# Shaping a nanobody against a DUF1902 protein

The target is a DUF1902 domain-containing protein from Burkholderiales, or possibly one domain of it. The site spans helices, a short stretch of strand and neighbouring loops.

Target sequence: MYRFIRTATVKNAAQIPSALAFAAQVTAHLNKSYAMNMQFGVEQFGSPRIHWYFDADSLDKMQQINEKLMADRDYGGLLEKYRDVWVDGATHDTVVRLA

Starting nanobody (VHH) binder: EVQLLESGGGLVQPGGSLRLSCAASGFTSGIVILSWVRQAPGKGPEWVSGIVVQFDYPYYADSVQGRFTISRDNSKNTLYLQMNSLRAEDTAVYYCARVEIPYKDSSDDDGITYSRGQGTLVTVSS

The predicted pose of the binder on its target:
Amino acid sequence: MYRFIRTATVKNAAQIPSALAFAAQVTAHLNKSYAMNMQFGVEQFGSPRIHWYFDADSLDKMQQINEKLMADRDYGGLLEKYRDVWVDGATHDTVVRLA
Amino acid sequence: EVQLLESGGGLVQPGGSLRLSCAASGFTSGIVILSWVRQAPGKGPEWVSGIVVQFDYPYYADSVQGRFTISRDNSKNTLYLQMNSLRAEDTAVYYCARVEIPYKDSSDDDGITYSRGQGTLVTVSS
């Protein structure tokens, strides 16, 4: 079992409502379209970061989902609509093997 | 309909403190952000502070960080703004505001709503 984690930093406090709107919409879209169990949360201390995470049985399944996302116009539209919300270069992806 | 009613404004000297209250009623299944927005005479609105209710996550504009504290009483549906170390530039009408973000499975944001109260005046003057 592997966990994918994406962390993104909100550009400033004024962008927090837009960041949460994106998080709610993209999470709902991914769960509906790809049967993911994606969740998100807000980092409680430090920088205003949002974390998304989901689990997959294999790295191959993660790559298959990524390939579908590259062609997903609704996903691409959400990314474009909210592109100015995030700190450039601060998005970080991590994959961990669960115990 | 969401009802937002502010109170606690008044005249205070520089360095003083005030506590604003906002009675905030109405509920949704989505994400709720309660916030304070202020408008100084002759200026546009300025966002001051917000709290993301579902995450109990307070956040602040740089201009008030460390001086103002936003909080909420769950049992009374009341939003507070504790304002300390007040300065003349804090003089403004302060509004309580509510943003509601539904959990939706589309890129359509028609369900996002914004509500604002009538405001309470804070004057910081010698």

All structures and outcomes here are computed predictions, plausible but untested by experiment. Residues are numbered sequentially along each chain, without an antibody numbering scheme. Each candidate is made from, and compared with, the best design so far.

## Y103P

Problem: What happens when proline replaces Tyr103 in the binder's CDR3?

Solution: Y103P is predicted to be severely damaging. Tyr103 rests against target Ala24 and Phe40, spanning helix and strand, and with proline no reliable binding arrangement emerges. Losing the ring probably matters, although proline may also distort the loop.

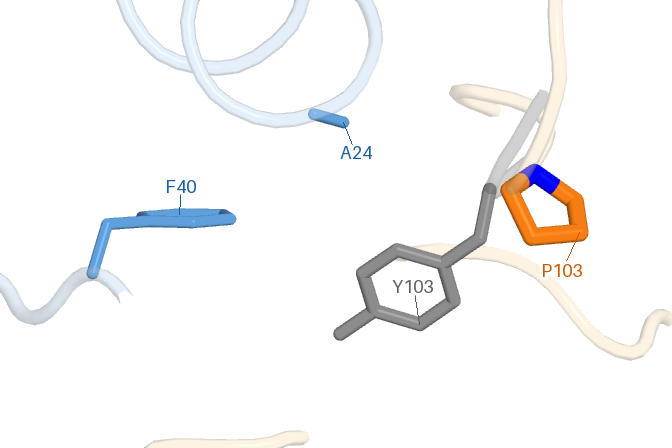
Y103P beside target Ala24 and Phe40, with the old side chain gray, the new one orange and target residues blue. These views use one predicted model apiece and draw its polar contacts as dashes; a bond that most other predictions lack is treated as absent in the text.

## K104V

Problem: How does the binder respond to valine at CDR3 position 104?

Solution: K104V is predicted to be tolerated, without gain, so lysine stays. Lys104 only grazes target Ala24, Gln25 and Ala28, and valine grazes just Ala28. Binder Asp105 loses its salt bridge to target Lys32, while binder Ser107 and Asp109 lose their polar links to target Lys81. These links may contribute little.

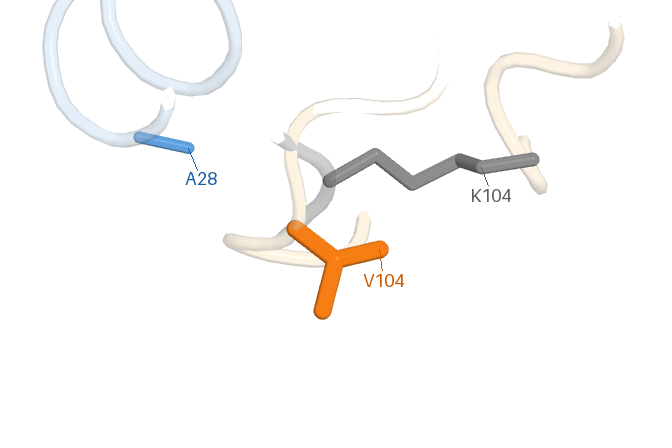
K104V near target Ala28.

## Y59D

Problem: What does aspartate do in place of CDR2 Tyr59?

Solution: The prediction for Y59D is heavily damaging. Tyr59 covers target Ala13 and Ile16, whereas the candidate cannot be placed with confidence. A short, charged side chain is probably a poor partner for this nonpolar helical patch.

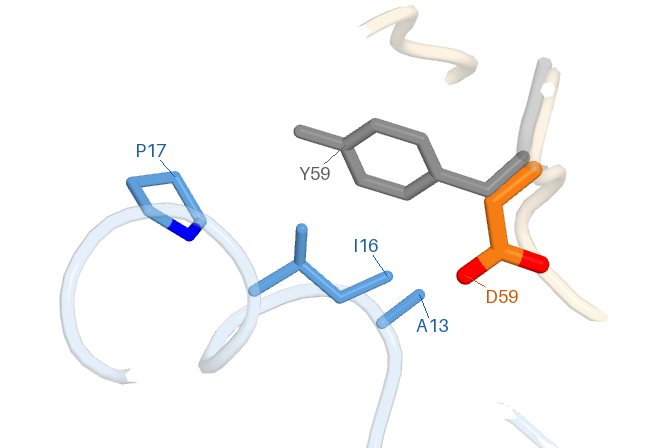
Y59D overlaid on the earlier pose, with target Ala13, Ile16 and Pro17.

## D109W

Problem: What comes of exchanging CDR3 Asp109 for tryptophan?

Solution: D109W is predicted to be damaging. Asp109 forms a salt bridge with target Lys81, which tryptophan cannot make, and the candidate's placement becomes uncertain. Since K104V loses the same bridge harmlessly, the added bulk may be the greater difficulty.

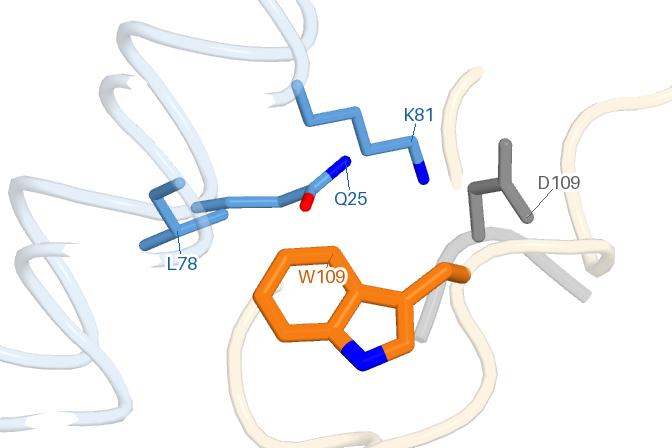
D109W overlaid on the earlier pose, with target Gln25, Leu78 and Lys81.

## I101M + Y103G

Problem: How does CDR3 fare with methionine at 101 and glycine at 103?

Solution: Together, I101M + Y103G are predicted to be very damaging. Binder Ile101 sits against target Leu20 and Ala21, next to the patch that binder Tyr103 covers. The candidate yields no dependable complex. Methionine is more flexible than isoleucine and glycine removes the ring, so either could be responsible.

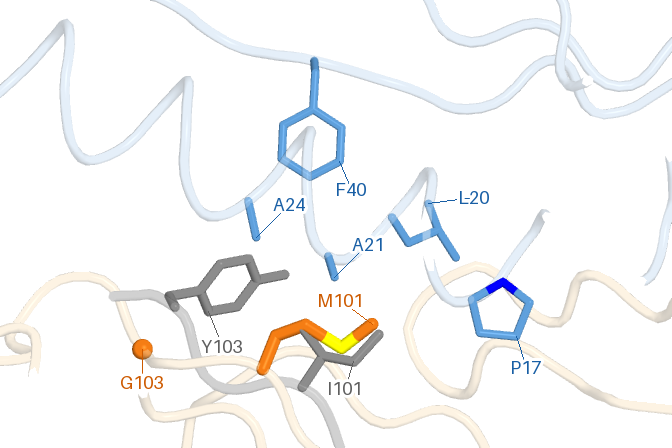
I101M + Y103G with target Pro17, Leu20, Ala21, Ala24 and Phe40.

## I101Y

Problem: What if binder Ile101 alone changes, to tyrosine?

Solution: A strongly damaging effect is predicted for I101Y. Isoleucine's fit against target Leu20 and Ala21 gives way to an uncertain pose. This helix face seems to suit a compact, branched hydrocarbon better than a long aromatic group with a polar tip.

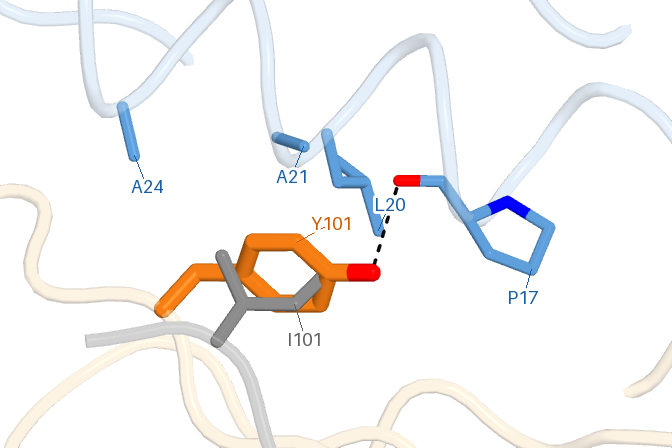
I101Y with target Pro17, Leu20, Ala21 and Ala24.

## I101W + S106Q

Problem: What follows from tryptophan at 101 and glutamine at 106 in CDR3?

Solution: I101W + S106Q is predicted to be severely damaging, leaving no trustworthy pose. Binder Ser106 merely brushes target Gln25, so suspicion falls on tryptophan crowding target Leu20 and Ala21. That agrees with I101Y, though the pair cannot separate the two effects.

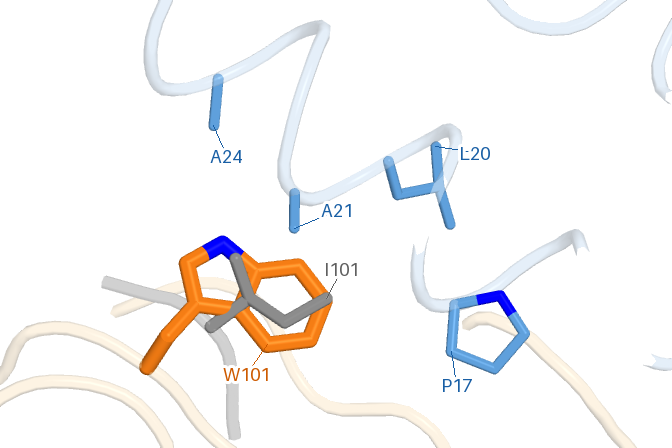
I101W overlaid on the earlier pose, with target Pro17, Leu20, Ala21 and Ala24.

## F55Q

Problem: How does glutamine compare with phenylalanine at CDR2 position 55?

Solution: F55Q is predicted to be highly damaging. Phe55 lies along target strand residues Phe40, Gly41 and Val42 and has a backbone hydrogen bond with target Gln44. No convincing complex forms with glutamine, which probably cannot replace the flat, nonpolar ring on this surface.

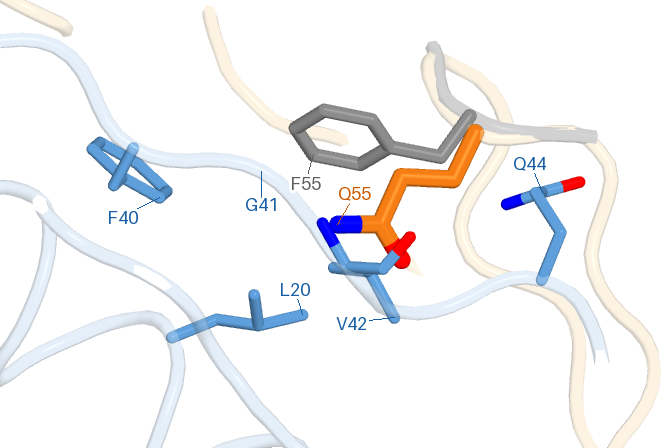
F55Q overlaid on the earlier pose, with target Phe40, Gly41, Val42 and Gln44.

## F55Y

Problem: And what about tyrosine at the same binder position?

Solution: F55Y, too, is predicted to be highly damaging. Tyrosine adds only a hydroxyl to the ring that covers the target strand, yet the pose becomes unreliable. The hydroxyl may lack room or a hydrogen-bond partner, which suggests that being aromatic is not enough here.

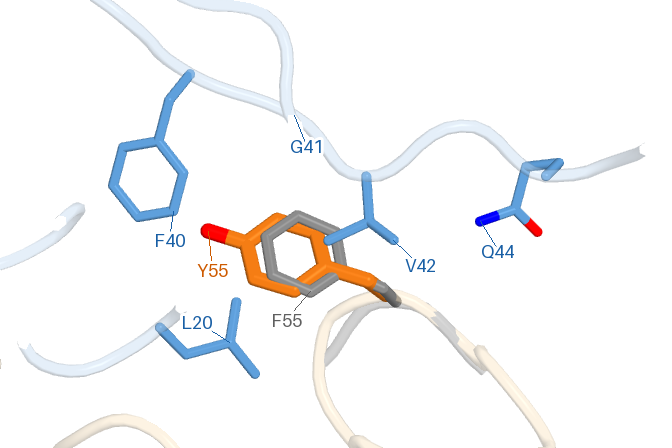
F55Y overlaid on the earlier pose, with target Leu20, Phe40, Gly41 and Val42.

## Y57N

Problem: What is the effect of asparagine in place of CDR2 Tyr57?

Solution: The predicted effect of Y57N is very damaging. Tyr57 leans on target Val42, and with asparagine the binder has no well-defined placement. The smaller, polar side chain probably leaves that hydrophobic residue poorly covered.

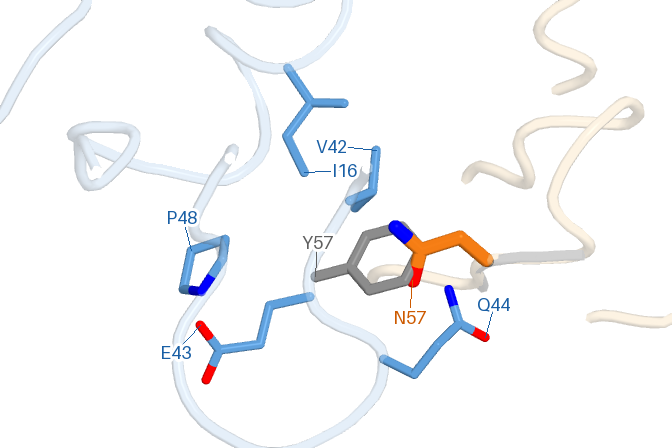
Y57N overlaid on the earlier pose, with target Ile16, Val42, Gln44 and Pro48.

## S107I

Problem: What happens when CDR3 Ser107 becomes isoleucine?

Solution: S107I is predicted to be strongly advantageous and gives the best design so far. Serine touches target Leu78 and has a backbone hydrogen bond with target Lys81, while isoleucine lies against both Leu78 and Asp74 on that helix. The salt bridge to target Lys81 passes from binder Asp109 to Asp110. A larger hydrocarbon meeting the leucine plausibly explains the gain, as burying nonpolar surface releases water, though the rearranged loop contacts may contribute.

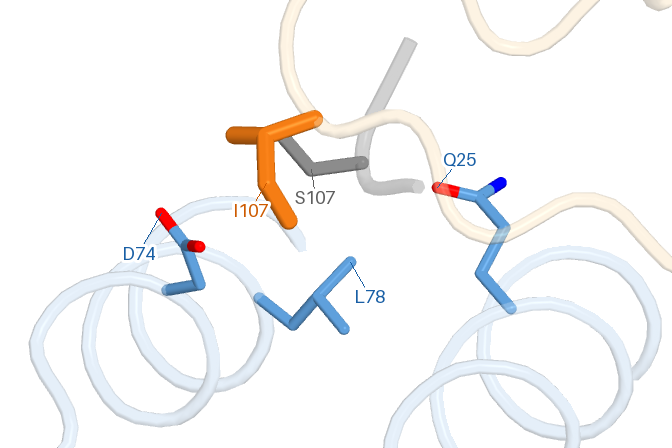
S107I with target Gln25, Asp74 and Leu78.

## I112R

Problem: With S107I in place, how does arginine fare at CDR3 position 112?

Solution: I112R is predicted to be advantageous and is carried forward. Ile112 hardly reaches target Ala21 and Gln25, whereas arginine donates a hydrogen bond to target Ser18. Its long, polar side chain seems better suited to this spot.

Elsewhere, binder Tyr57 gains contact with target Pro48, binder Ile101 meets target Pro17, and binder Ser106 gains a backbone hydrogen bond with target Gln25. Binder Asp110 gives up its salt bridge to target Lys81. The benefit may therefore reflect a broader adjustment of the fit.

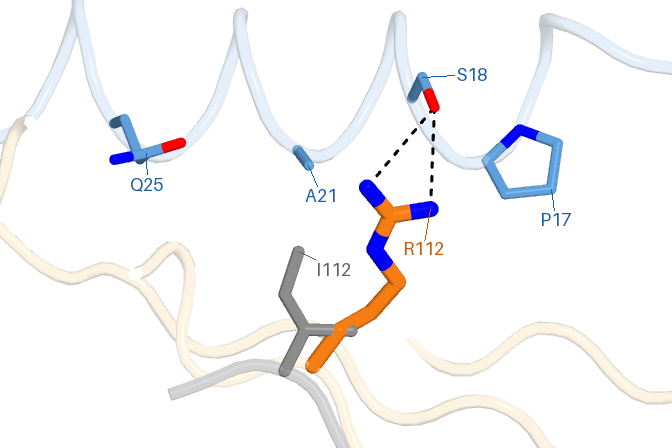
I112R with target Pro17, Ser18, Ala21 and Gln25.

## Y57L + D110F

Problem: What do leucine at CDR2 position 57 and phenylalanine at CDR3 position 110 do together?

Solution: Y57L + D110F is predicted to be severely damaging. Leucine keeps tyrosine's contact with target Val42 but trades target Pro48 for Gln44. Binder Asp110 nestles against target Ala21 and Gln25 and hydrogen-bonds to target Tyr82, while phenylalanine finds no lasting contact. Binder Ile31 and Tyr103 also leave target Phe40, and binder Phe55 leaves target Gly41. The fit along the strand appears to loosen, but neither mutation can be blamed alone.

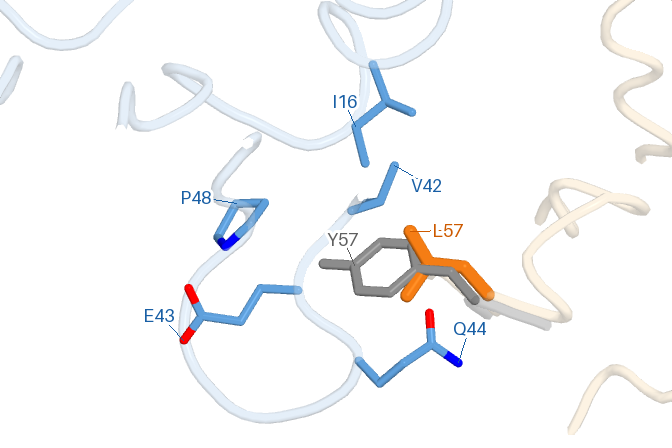
Y57L with target Ile16, Val42, Glu43, Gln44 and Pro48.

## V99I + D105S

Problem: How does CDR3 respond to isoleucine at 99 and serine at 105?

Solution: The prediction for V99I + D105S is advantageous, and both mutations join S107I and I112R in the best design so far. Binder Val99 has no consistent target contact, but isoleucine, one carbon larger, reaches target Pro17. Binder Asp105 touches target Ala28, His29 and Lys32 and hydrogen-bonds to that histidine, whereas serine only skims target Gln25.

Neighbouring contacts shift as well. Binder Ile107 gains contact with target His29 and a backbone hydrogen bond with target Gln25, while leaving target Gly77. A backbone hydrogen bond with target Lys81 passes from binder Ile107 to Asp108, and binder Tyr103 leaves target Ala24. The gain could come from the added nonpolar contact, the resettled loop or both.

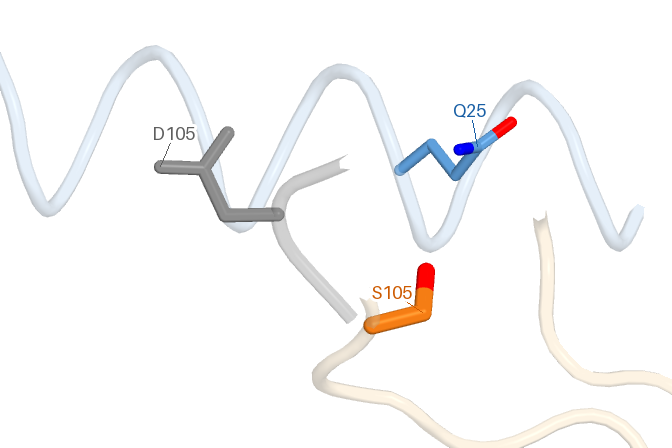
D105S near target Gln25, with the old binder laid onto the new pose.

## S105P

Problem: What if the binder's new Ser105 becomes proline?

Solution: S105P is predicted to be tolerated, with no clear change, so serine is retained. Proline sits more closely against target Ala24 and Gln25, but binder Phe55 loses contact with target Phe40, and binder Asp108 loses its backbone hydrogen bond with target Lys81. The gains and losses may cancel.

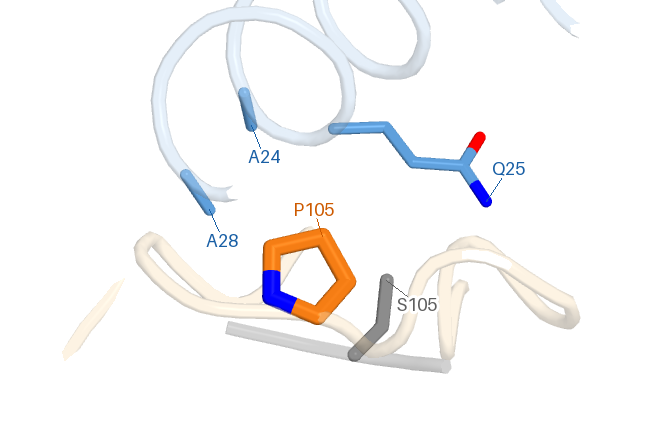
S105P with target Ala24, Gln25 and Ala28.

## F55N + D110P

Problem: What results from asparagine at CDR2 position 55 with proline at CDR3 position 110?

Solution: F55N + D110P is predicted to be heavily damaging, with no credible pose. It removes both the ring covering the target strand and the carboxylate that hydrogen-bonds to target Tyr82. Earlier candidates suggest that losing binder Phe55 could suffice, leaving proline's share unknown.

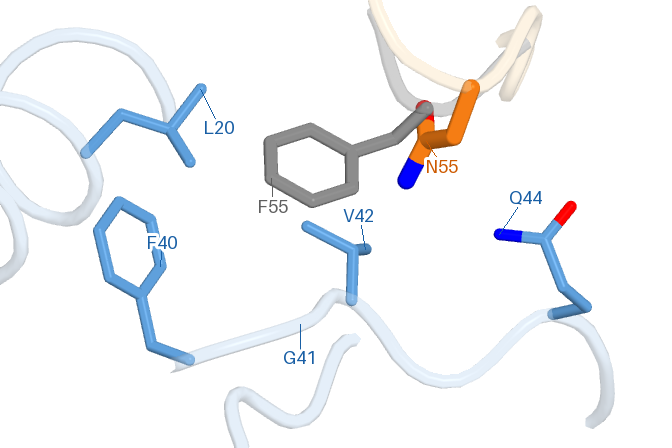
F55N overlaid on the earlier pose, with target Phe40, Gly41, Val42 and Gln44.

## T28S

Problem: What does serine do in place of the binder's CDR1 Thr28?

Solution: T28S is predicted to be neutral, and threonine stays. Neither side chain makes sustained contact with the target, so removing a methyl group probably leaves the interface undisturbed.

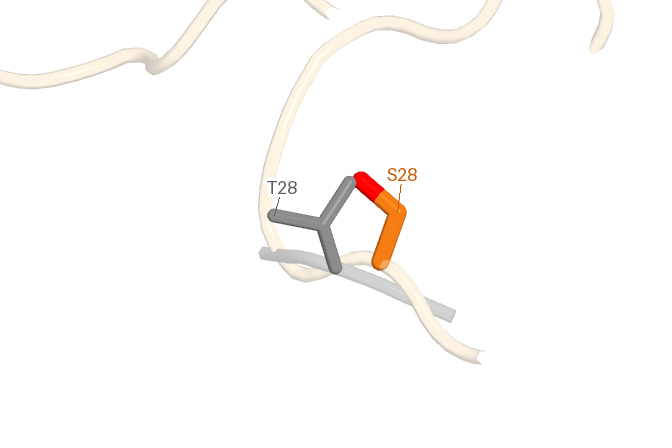
T28S, with no target residue close enough to be drawn.

## Y59V

Problem: How does valine compare with tyrosine at CDR2 position 59?

Solution: A severely damaging outcome is predicted for Y59V. Without the ring against target Ala13 and Ile16, the binder's placement is again doubtful. Since nonpolar valine and charged aspartate both fare badly, this patch probably needs tyrosine's reach and breadth.

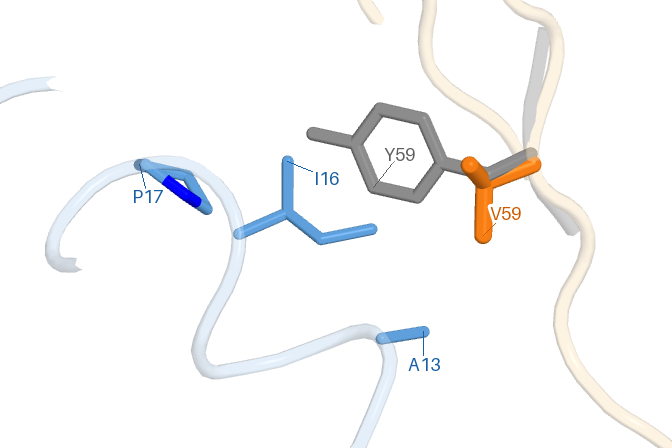
Y59V overlaid on the earlier pose, with target Ala13, Ile16 and Pro17.

## What this target wants from a binder

The best design overall carries V99I + D105S + S107I + I112R and is predicted to be far better than the start.

Final sequence: EVQLLESGGGLVQPGGSLRLSCAASGFTSGIVILSWVRQAPGKGPEWVSGIVVQFDYPYYADSVQGRFTISRDNSKNTLYLQMNSLRAEDTAVYYCARIEIPYKSSIDDDGRTYSRGQGTLVTVSS

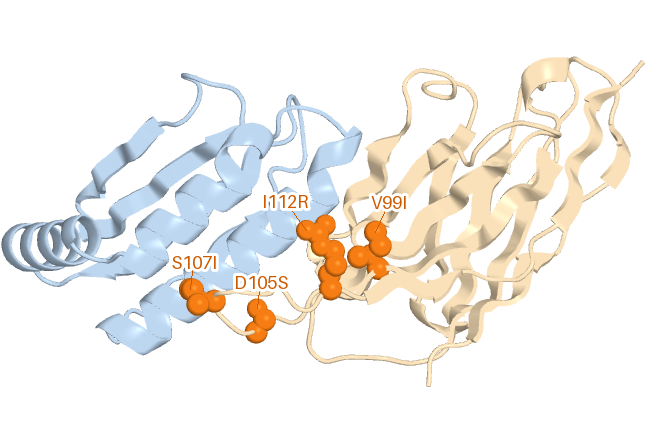
The final complex, with the target pale blue, the binder pale orange and side chains that differ from the start as orange spheres.

The predictions favor a closely fitted hydrophobic core. In CDR2, that means Phe55 along target Phe40 to Val42, Tyr57 against target Val42 and Pro48, and Tyr59 over target Ala13 and Ile16. In CDR3, it means compact Ile101 against target Pro17, Leu20 and Ala21, and aromatic Tyr103 on target Phe40. Binder Ile31, Ile33, Trp47 and Val52 complete this surface, although no candidate varies them.

Around that core, the predictions favor a branched hydrophobic residue at binder position 107, meeting target Leu78, and arginine at 112, reaching target Ser18. Binder Ile99 and Ser105 are favored as a pair. Binder Asp110 seems worth keeping for its hydrogen bond to target Tyr82, though it is only ever changed alongside another residue. Binder positions 28, 104 and 105 allow some freedom.

The predictions argue against shrinking the binder's aromatic residues at 55, 57, 59 and 103, adding even a hydroxyl to Phe55, or placing large rings at 101 or 109.